# A minibinder for a MORN repeat surface

The surface under review lay across the strands and adjoining loops of a MORN repeat variant from Mobiluncus mulieris. It combined a hydrophobic patch of tryptophan, valine and leucine with a cluster of acidic side chains and scattered basic ones. A 64-residue minibinder covered it using two helices, the long loop between them and its N-terminal segment.

Target sequence: MSSKWPNGIPTKKTVKQAETVLTVFFYPTGGLWRKEYRNKNGELHRTDGPALVVWHPNNQVWLHKYYFHGNLHREGGPAIIEYDENGSLERSEYYRHGCVVDPPETAMFVA

Starting binder sequence: NPYRAYSDAQLAFAEEYLERRLRGEPTFLDLLGPNPGRPRTYSAAQRERLAAKLEQVRAERRAR

All structures and binding outcomes described here were predicted by computation, and none came from an experiment. Each candidate carried one or two swaps made in the parent, meaning the best design up to that point.

## 1. Glutamine 10 to aspartate, phenylalanine 13 to leucine

Both swaps fell in the binder's first helix, where Gln10 rested against target Pro57 and Phe13 had no lasting contact with the target. The candidate was a stronger predicted binder than the starting design and became the parent. Asp10 still rested against Pro57 and Leu13 found no steady partner, so the contacts did not explain the gain, and neither swap could be credited alone.

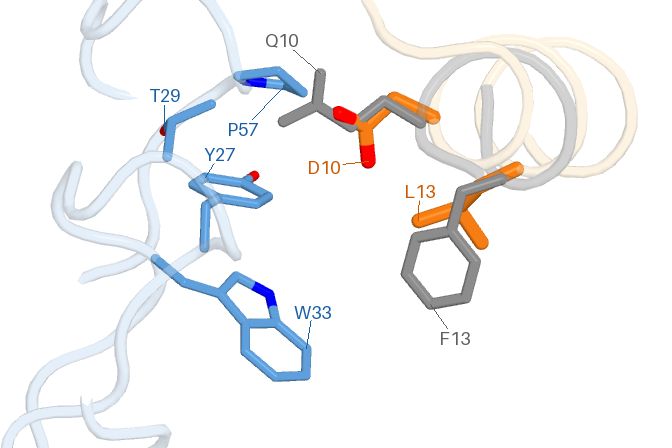
Glutamine 10 to aspartate and phenylalanine 13 to leucine, with old side chains gray, new ones orange, and target Tyr27, Thr29, Trp33 and Pro57 blue. Only one of the repeated predictions is pictured each time, with dashes for its possible hydrogen bonds; the description keeps to bonds found in a majority of the models.

## 2. Asparagine 35 to tryptophan

In the binder's long loop, Asn35 lay against target Leu72 and made a backbone hydrogen bond with target Lys65. Tryptophan was predicted to leave binding about unchanged, and the parent stayed. Trp35 only grazed the surface. Backbone bonds to target Arg91 and Glu93 disappeared, perhaps offset by new contacts from binder Leu29 to target Lys65 and binder Pro36 to target Tyr95.

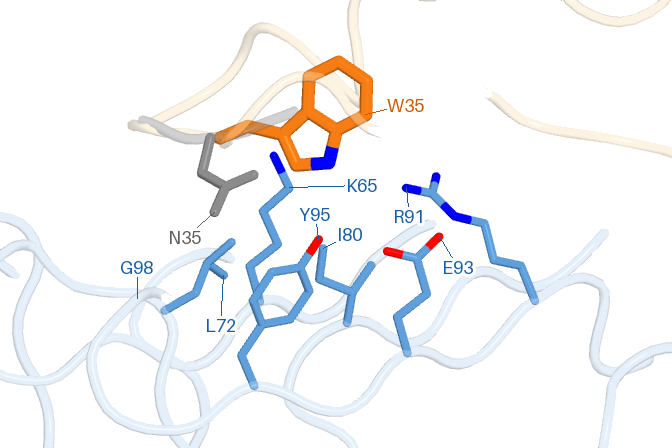
Asparagine 35 to tryptophan, near target Lys65, Leu72, Arg91 and Tyr95.

## 3. Lysine 53 to asparagine

Lys53, in the binder's second helix, formed salt bridges with target Asp84, Glu85 and Glu90. Of the parent and the asparagine candidate, the better predicted binder was the parent, by far. Asn53 scarcely reached that target loop, and new contacts near the binder's N-terminus did not compensate. The acidic cluster probably needed a long, positively charged partner.

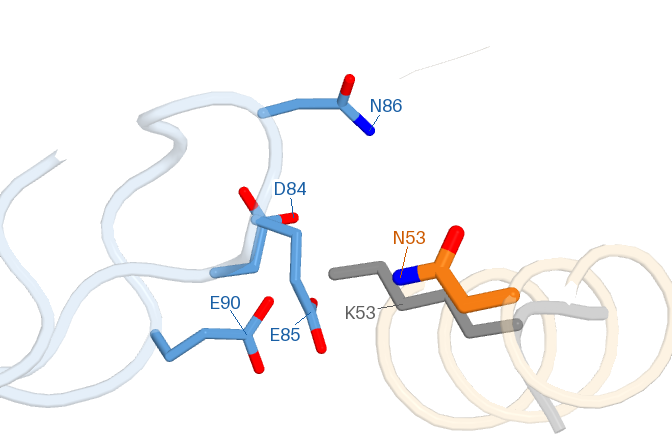
Lysine 53 to asparagine, with target Asp84, Glu85, Asn86 and Glu90.

## 4. Leucine 18 to tyrosine

Leu18, in the binder's first helix, had no consistent contact with the target. With tyrosine there, the candidate was a stronger predicted binder and became the parent. Tyr18 lay against target Glu85 and hydrogen-bonded to it, probably helped by its longer reach and hydroxyl group. Elsewhere, binder Pro2 gained contacts with target Asn58 and Glu85, and binder Tyr6 gained a hydrogen bond to target His56.

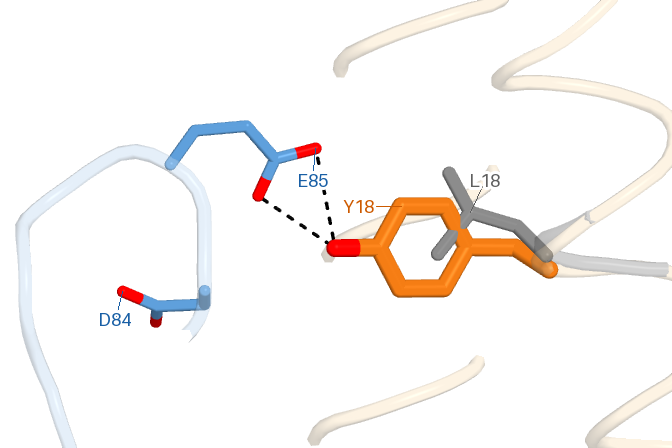
Leucine 18 to tyrosine, beside target Asp84 and Glu85.

## 5. Tyrosine 17 to leucine, asparagine 35 to aspartate

Tyr17, in the binder's first helix, leaned on target Trp62 and hydrogen-bonded to target Glu82, while binder Asn35 met target Lys65 and Leu72. The swaps were predicted to weaken binding greatly and were dropped. The candidate could not be placed reliably on the target. Losing the tyrosine's ring and hydroxyl was a plausible cause, as was the added negative charge.

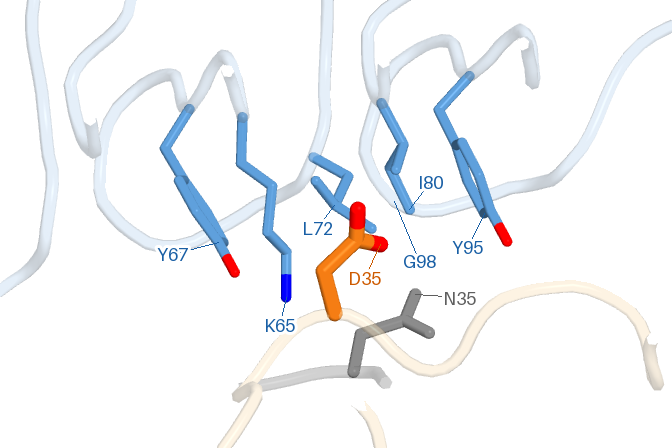
Asparagine 35 to aspartate, overlaid on the parent's pose near target Lys65, Tyr67 and Leu72.

## 6. Alanine 5 to glycine, aspartate 10 to arginine

Ala5, in the binder's N-terminal segment, brushed target Pro57 and Asn58, and binder Asp10 rested on that proline. Between parent and candidate, the prediction heavily favored the parent. Gly5 held no steady contact, Arg10 turned to hydrogen-bond with target Tyr27, and the N-terminal contacts that had arrived with binder Tyr18 vanished. Either a more flexible backbone or the redirected side chain may have unsettled this end.

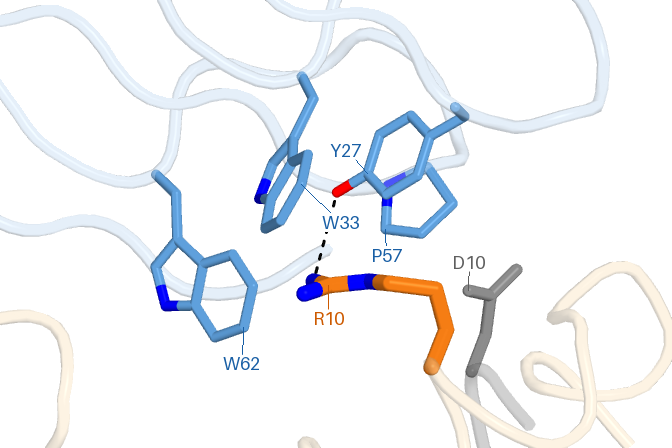
Aspartate 10 to arginine, with target Tyr27, Trp33, Pro57 and Trp62.

## 7. Leucine 29 to tryptophan, glycine 37 to valine

In the binder's long loop, Leu29 nestled among target Val54, Trp62, Leu63 and Glu82, while Gly37 skimmed the surface around target Ile80 and Arg91. The candidate was a weaker predicted binder than the parent and was set aside. Trp29 kept the hydrophobic partners but lost Glu82, and Val37 settled against Ile80 and Arg91. Binder Pro2 and Tyr6 lost contacts, suggesting that added bulk at either site shifted the fit.

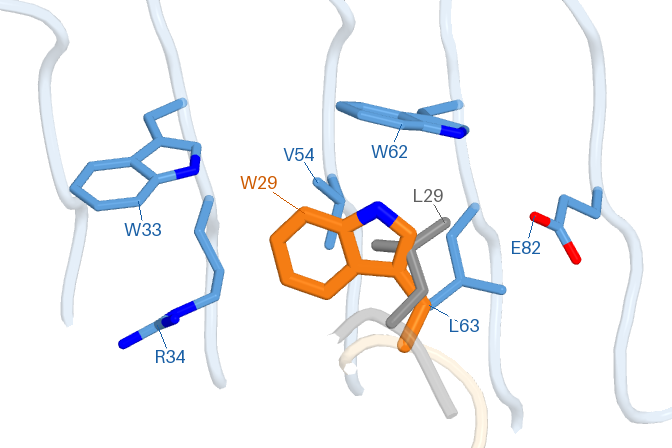
Leucine 29 to tryptophan, among target Val54, Trp62, Leu63 and Glu82.

## 8. Leucine 29 to alanine

This swap shortened the binder leucine seated on the target's hydrophobic patch. It was predicted to weaken binding and was not kept. Ala29 made only glancing contacts, and the binder's loop lost backbone bonds to target Lys65 and Arg91. A methyl group was probably too small to cover the patch and steady the loop.

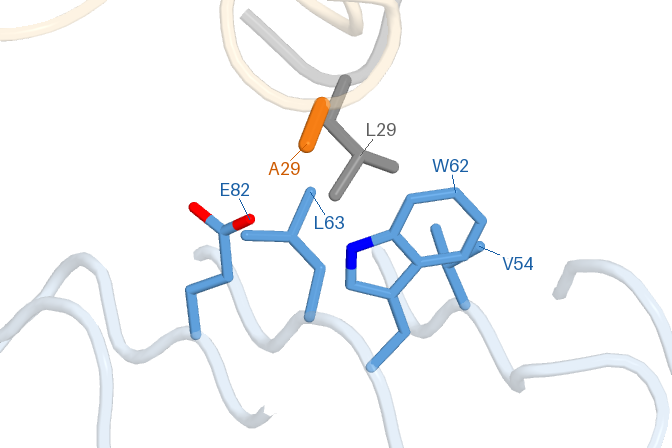
Leucine 29 to alanine, with target Val54, Trp62, Leu63 and Glu82.

## 9. Tyrosine 17 to valine

Binder Tyr17, the partner of target Trp62 and Glu82, was here replaced alone. Of the two designs, the parent was the better predicted binder. Val17 hardly reached Trp62, and binder Arg21 moved its salt bridge from target Glu90 to Glu82. Valine apparently could supply neither the broad aromatic face nor the hydrogen bond.

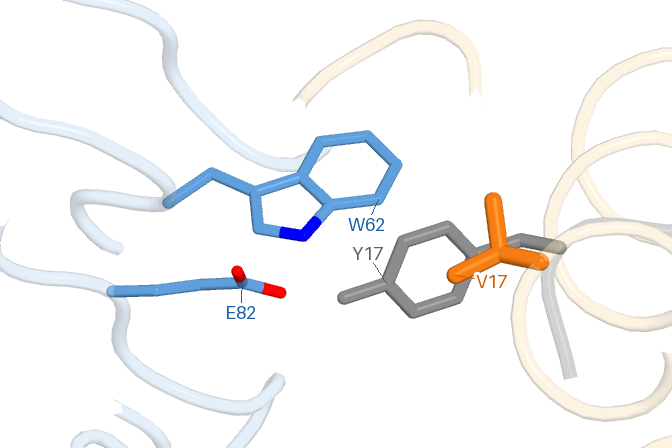
Tyrosine 17 to valine, beside target Trp62 and Glu82.

## 10. Tyrosine 17 to valine, tyrosine 18 to asparagine

These neighboring tyrosines tied the binder's first helix to target Trp62, Glu82 and Glu85. With both replaced, the candidate was a far weaker predicted binder and was discarded. No dependable model of the complex emerged. The drop exceeded that for valine alone, suggesting that the shorter asparagine could not stand in for Tyr18.

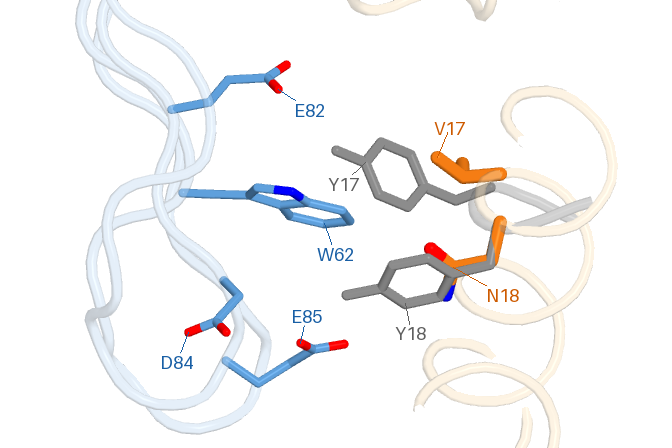
Tyrosine 17 to valine and tyrosine 18 to asparagine, overlaid on the parent's pose with target Trp62, Glu82, Asp84 and Glu85.

## 11. Leucine 32 to aspartate, arginine 40 to lysine

In the binder's long loop, Leu32 lay against target Arg34 and made a backbone bond with target Lys65. Binder Arg40 formed a salt bridge with target Glu82, close to the like-charged target Arg91. The swaps were predicted to weaken binding sharply, so the parent stayed.

Asp32 gained a salt bridge to Lys65 and a hydrogen bond to target Tyr67, whereas Lys40 lost Glu82 and remained near Arg91. That lost bridge, or the cost of putting a charge against target Leu44 and Leu52, may have outweighed the new bonds.

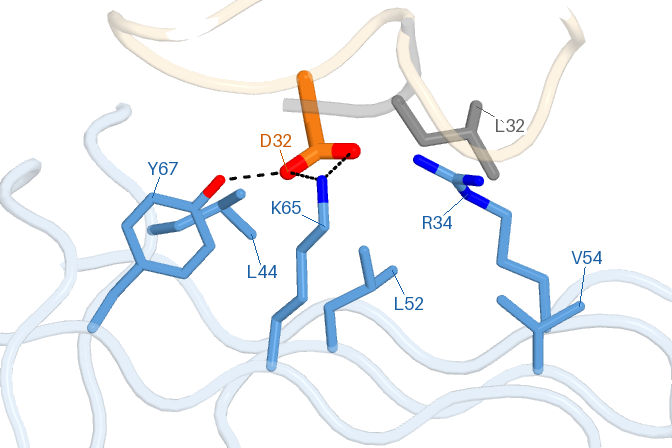
Leucine 32 to aspartate, among target Arg34, Leu44, Leu52, Lys65 and Tyr67.

## 12. Tyrosine 6 to leucine

Tyr6, in the binder's N-terminal segment, hydrogen-bonded to target His56 and covered target Pro57 and Asn58. Of the parent and the leucine candidate, the parent was predicted to bind much better. Leu6 retained only Pro57, and binder Pro2 lost its backbone bond to Asn58. The tyrosine's ring and hydroxyl probably helped anchor the whole segment.

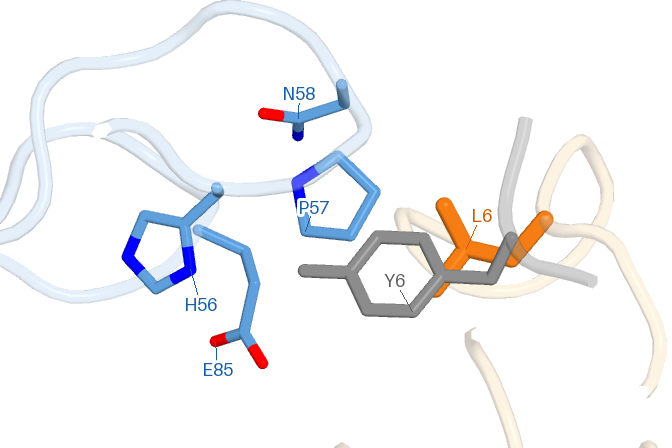
Tyrosine 6 to leucine, with target His56, Pro57, Asn58 and Glu85.

## 13. Alanine 5 to tyrosine, arginine 21 to valine

Binder Ala5 lightly touched target Pro57 and Asn58, and Arg21, in the binder's first helix, formed a salt bridge with target Glu90. The candidate was a much weaker predicted binder and went no further. Its position was too uncertain to assign contacts. The missing charge, valine's poor fit to helices or crowding by the tyrosine could each have contributed.

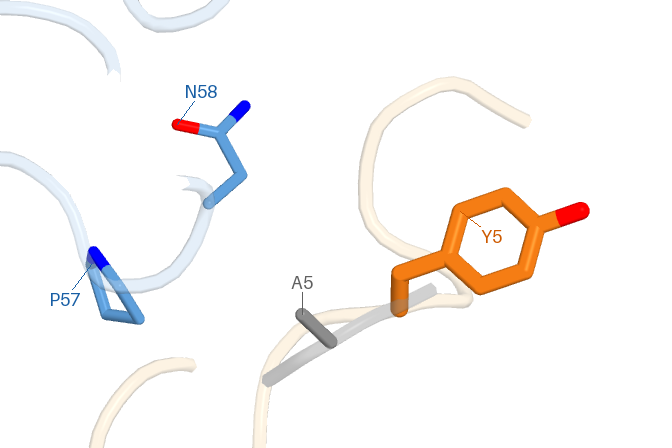
Alanine 5 to tyrosine, overlaid on the parent's pose beside target Pro57 and Asn58.

## 14. Asparagine 35 to aspartate, lysine 53 to methionine

Binder Asn35 met target Lys65 and Leu72, and in this parent binder Lys53 formed its salt bridge with target Asp84. The pair was predicted to weaken binding severely and was rejected. No trustworthy arrangement was found. Removing the lysine's charge fitted the result of candidate 3 as an explanation, though the aspartate's share remained unknown.

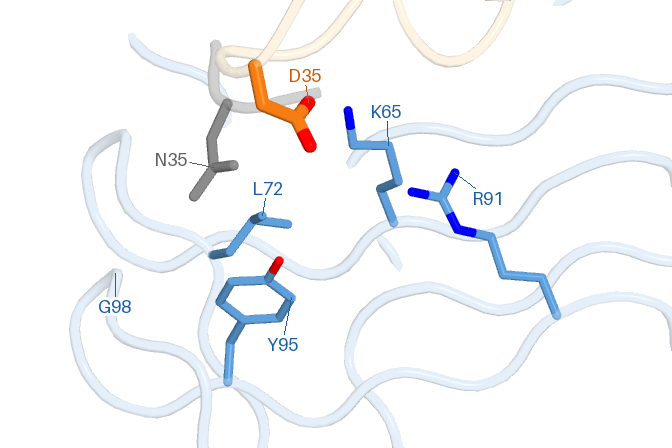
Asparagine 35 to aspartate, superimposed on the parent's pose near target Lys65, Leu72 and Arg91.

## 15. Aspartate 30 to tryptophan

Asp30, in the binder's long loop, formed a salt bridge with target Arg91 while sitting near the like-charged target Glu82. Between the parent and the tryptophan candidate, the better predicted binder was the parent. Trp30 merely brushed Arg91, and binder Pro2 and Tyr6 lost contacts. The salt bridge seemed worth more than any relief from repulsion.

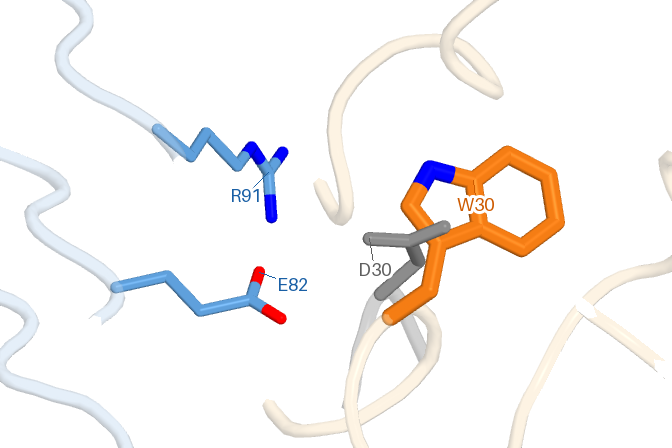
Aspartate 30 to tryptophan, beside target Glu82 and Arg91.

## 16. Tyrosine 17 to tryptophan, glycine 33 to leucine

Binder Tyr17 engaged target Trp62 and Glu82, while Gly33, in the binder's long loop, skimmed target Leu44, Lys65 and Tyr67. The candidate was a far weaker predicted binder and was not adopted. The complex could not be modelled with confidence. Tryptophan lacked the tyrosine's hydroxyl, and leucine may have crowded or strained the loop, but their effects could not be separated.

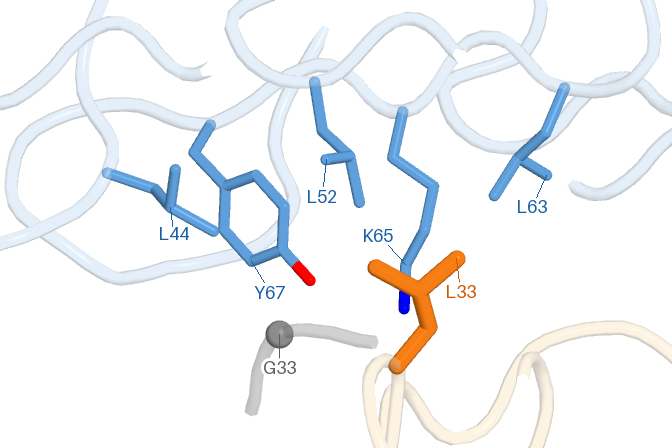
Glycine 33 to leucine, overlaid on the parent's pose near target Leu44, Lys65 and Tyr67.

## 17. Asparagine 35 to phenylalanine

Binder Asn35 again started with its backbone bond to target Lys65 and its contact with target Leu72. Phenylalanine was predicted to leave binding essentially unchanged, and the parent was retained. Phe35 preserved both interactions. Together with the tryptophan result, this suggested that the asparagine's amide was dispensable and that a ring added little.

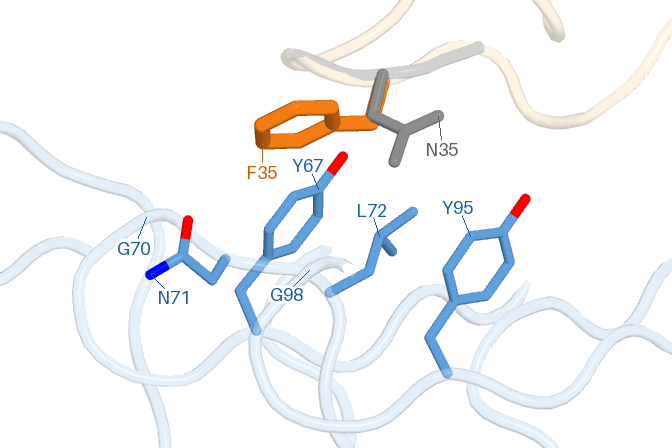
Asparagine 35 to phenylalanine, near target Tyr67, Leu72 and Tyr95.

## 18. Tyrosine 17 to threonine, proline 36 to methionine

Binder Tyr17 contacted target Trp62 and Glu82, and Pro36, in the binder's long loop, made a backbone bond with target Arg91. Of the two designs, the parent was by far the better predicted binder. The candidate had no reliable placement. Threonine probably shared valine's shortcomings at position 17, and removing the proline may also have loosened the loop.

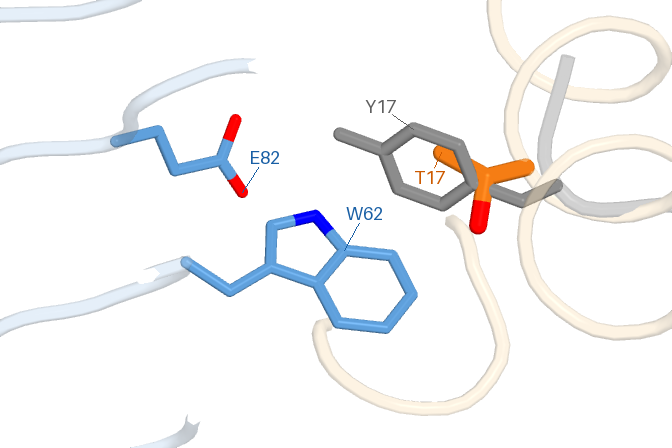
Tyrosine 17 to threonine, superimposed on the parent's pose beside target Trp62 and Glu82.

## The resulting design and the target's preferences

The best design was candidate 4, which carried glutamine 10 to aspartate, phenylalanine 13 to leucine and leucine 18 to tyrosine. It was predicted to bind far better than the starting design, with a confidently modelled interface.

Final binder sequence: NPYRAYSDADLALAEEYYERRLRGEPTFLDLLGPNPGRPRTYSAAQRERLAAKLEQVRAERRAR

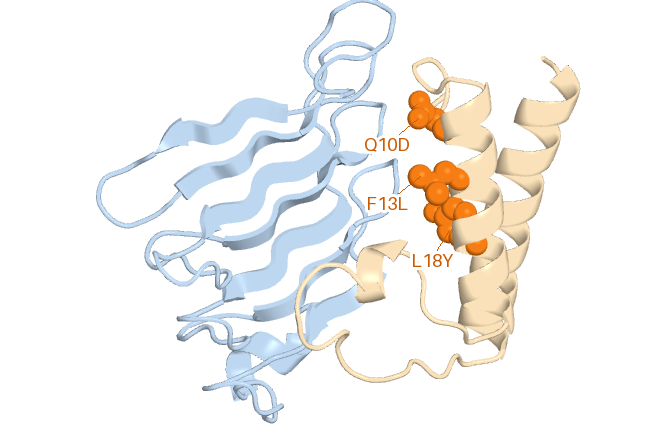
The final complex, with the target pale blue, the binder pale orange and the side chains changed from the start as orange spheres.

The predictions favored binder tyrosines where a side chain could both pack and hydrogen-bond: Tyr6 at target His56, Pro57 and Asn58, Tyr17 at target Trp62 and Glu82, and Tyr18 at target Glu85. They also favored a medium-sized hydrophobic residue, binder Leu29, on target Val54, Trp62 and Leu63, and complementary charges, with binder Lys53 at target Asp84 and binder Asp30 at target Arg91. Each of these preferences was supported by a swap made alone.

The case for binder Asp10, Leu13, Arg21, Leu32 and Arg40, and for the glycines and proline swapped in the long loop, was less certain because they changed only in pairs. Binder position 35 accepted aromatic rings without predicted benefit, while aspartate there appeared only in poorly performing pairs.

The predictions argued against replacing those interface tyrosines with aliphatic residues, shrinking binder Leu29 or removing salt-bridging charges. They also gave reason to avoid gaining a local contact at the expense of the binder's N-terminal hold on the target, which loosened in several of the weaker candidates.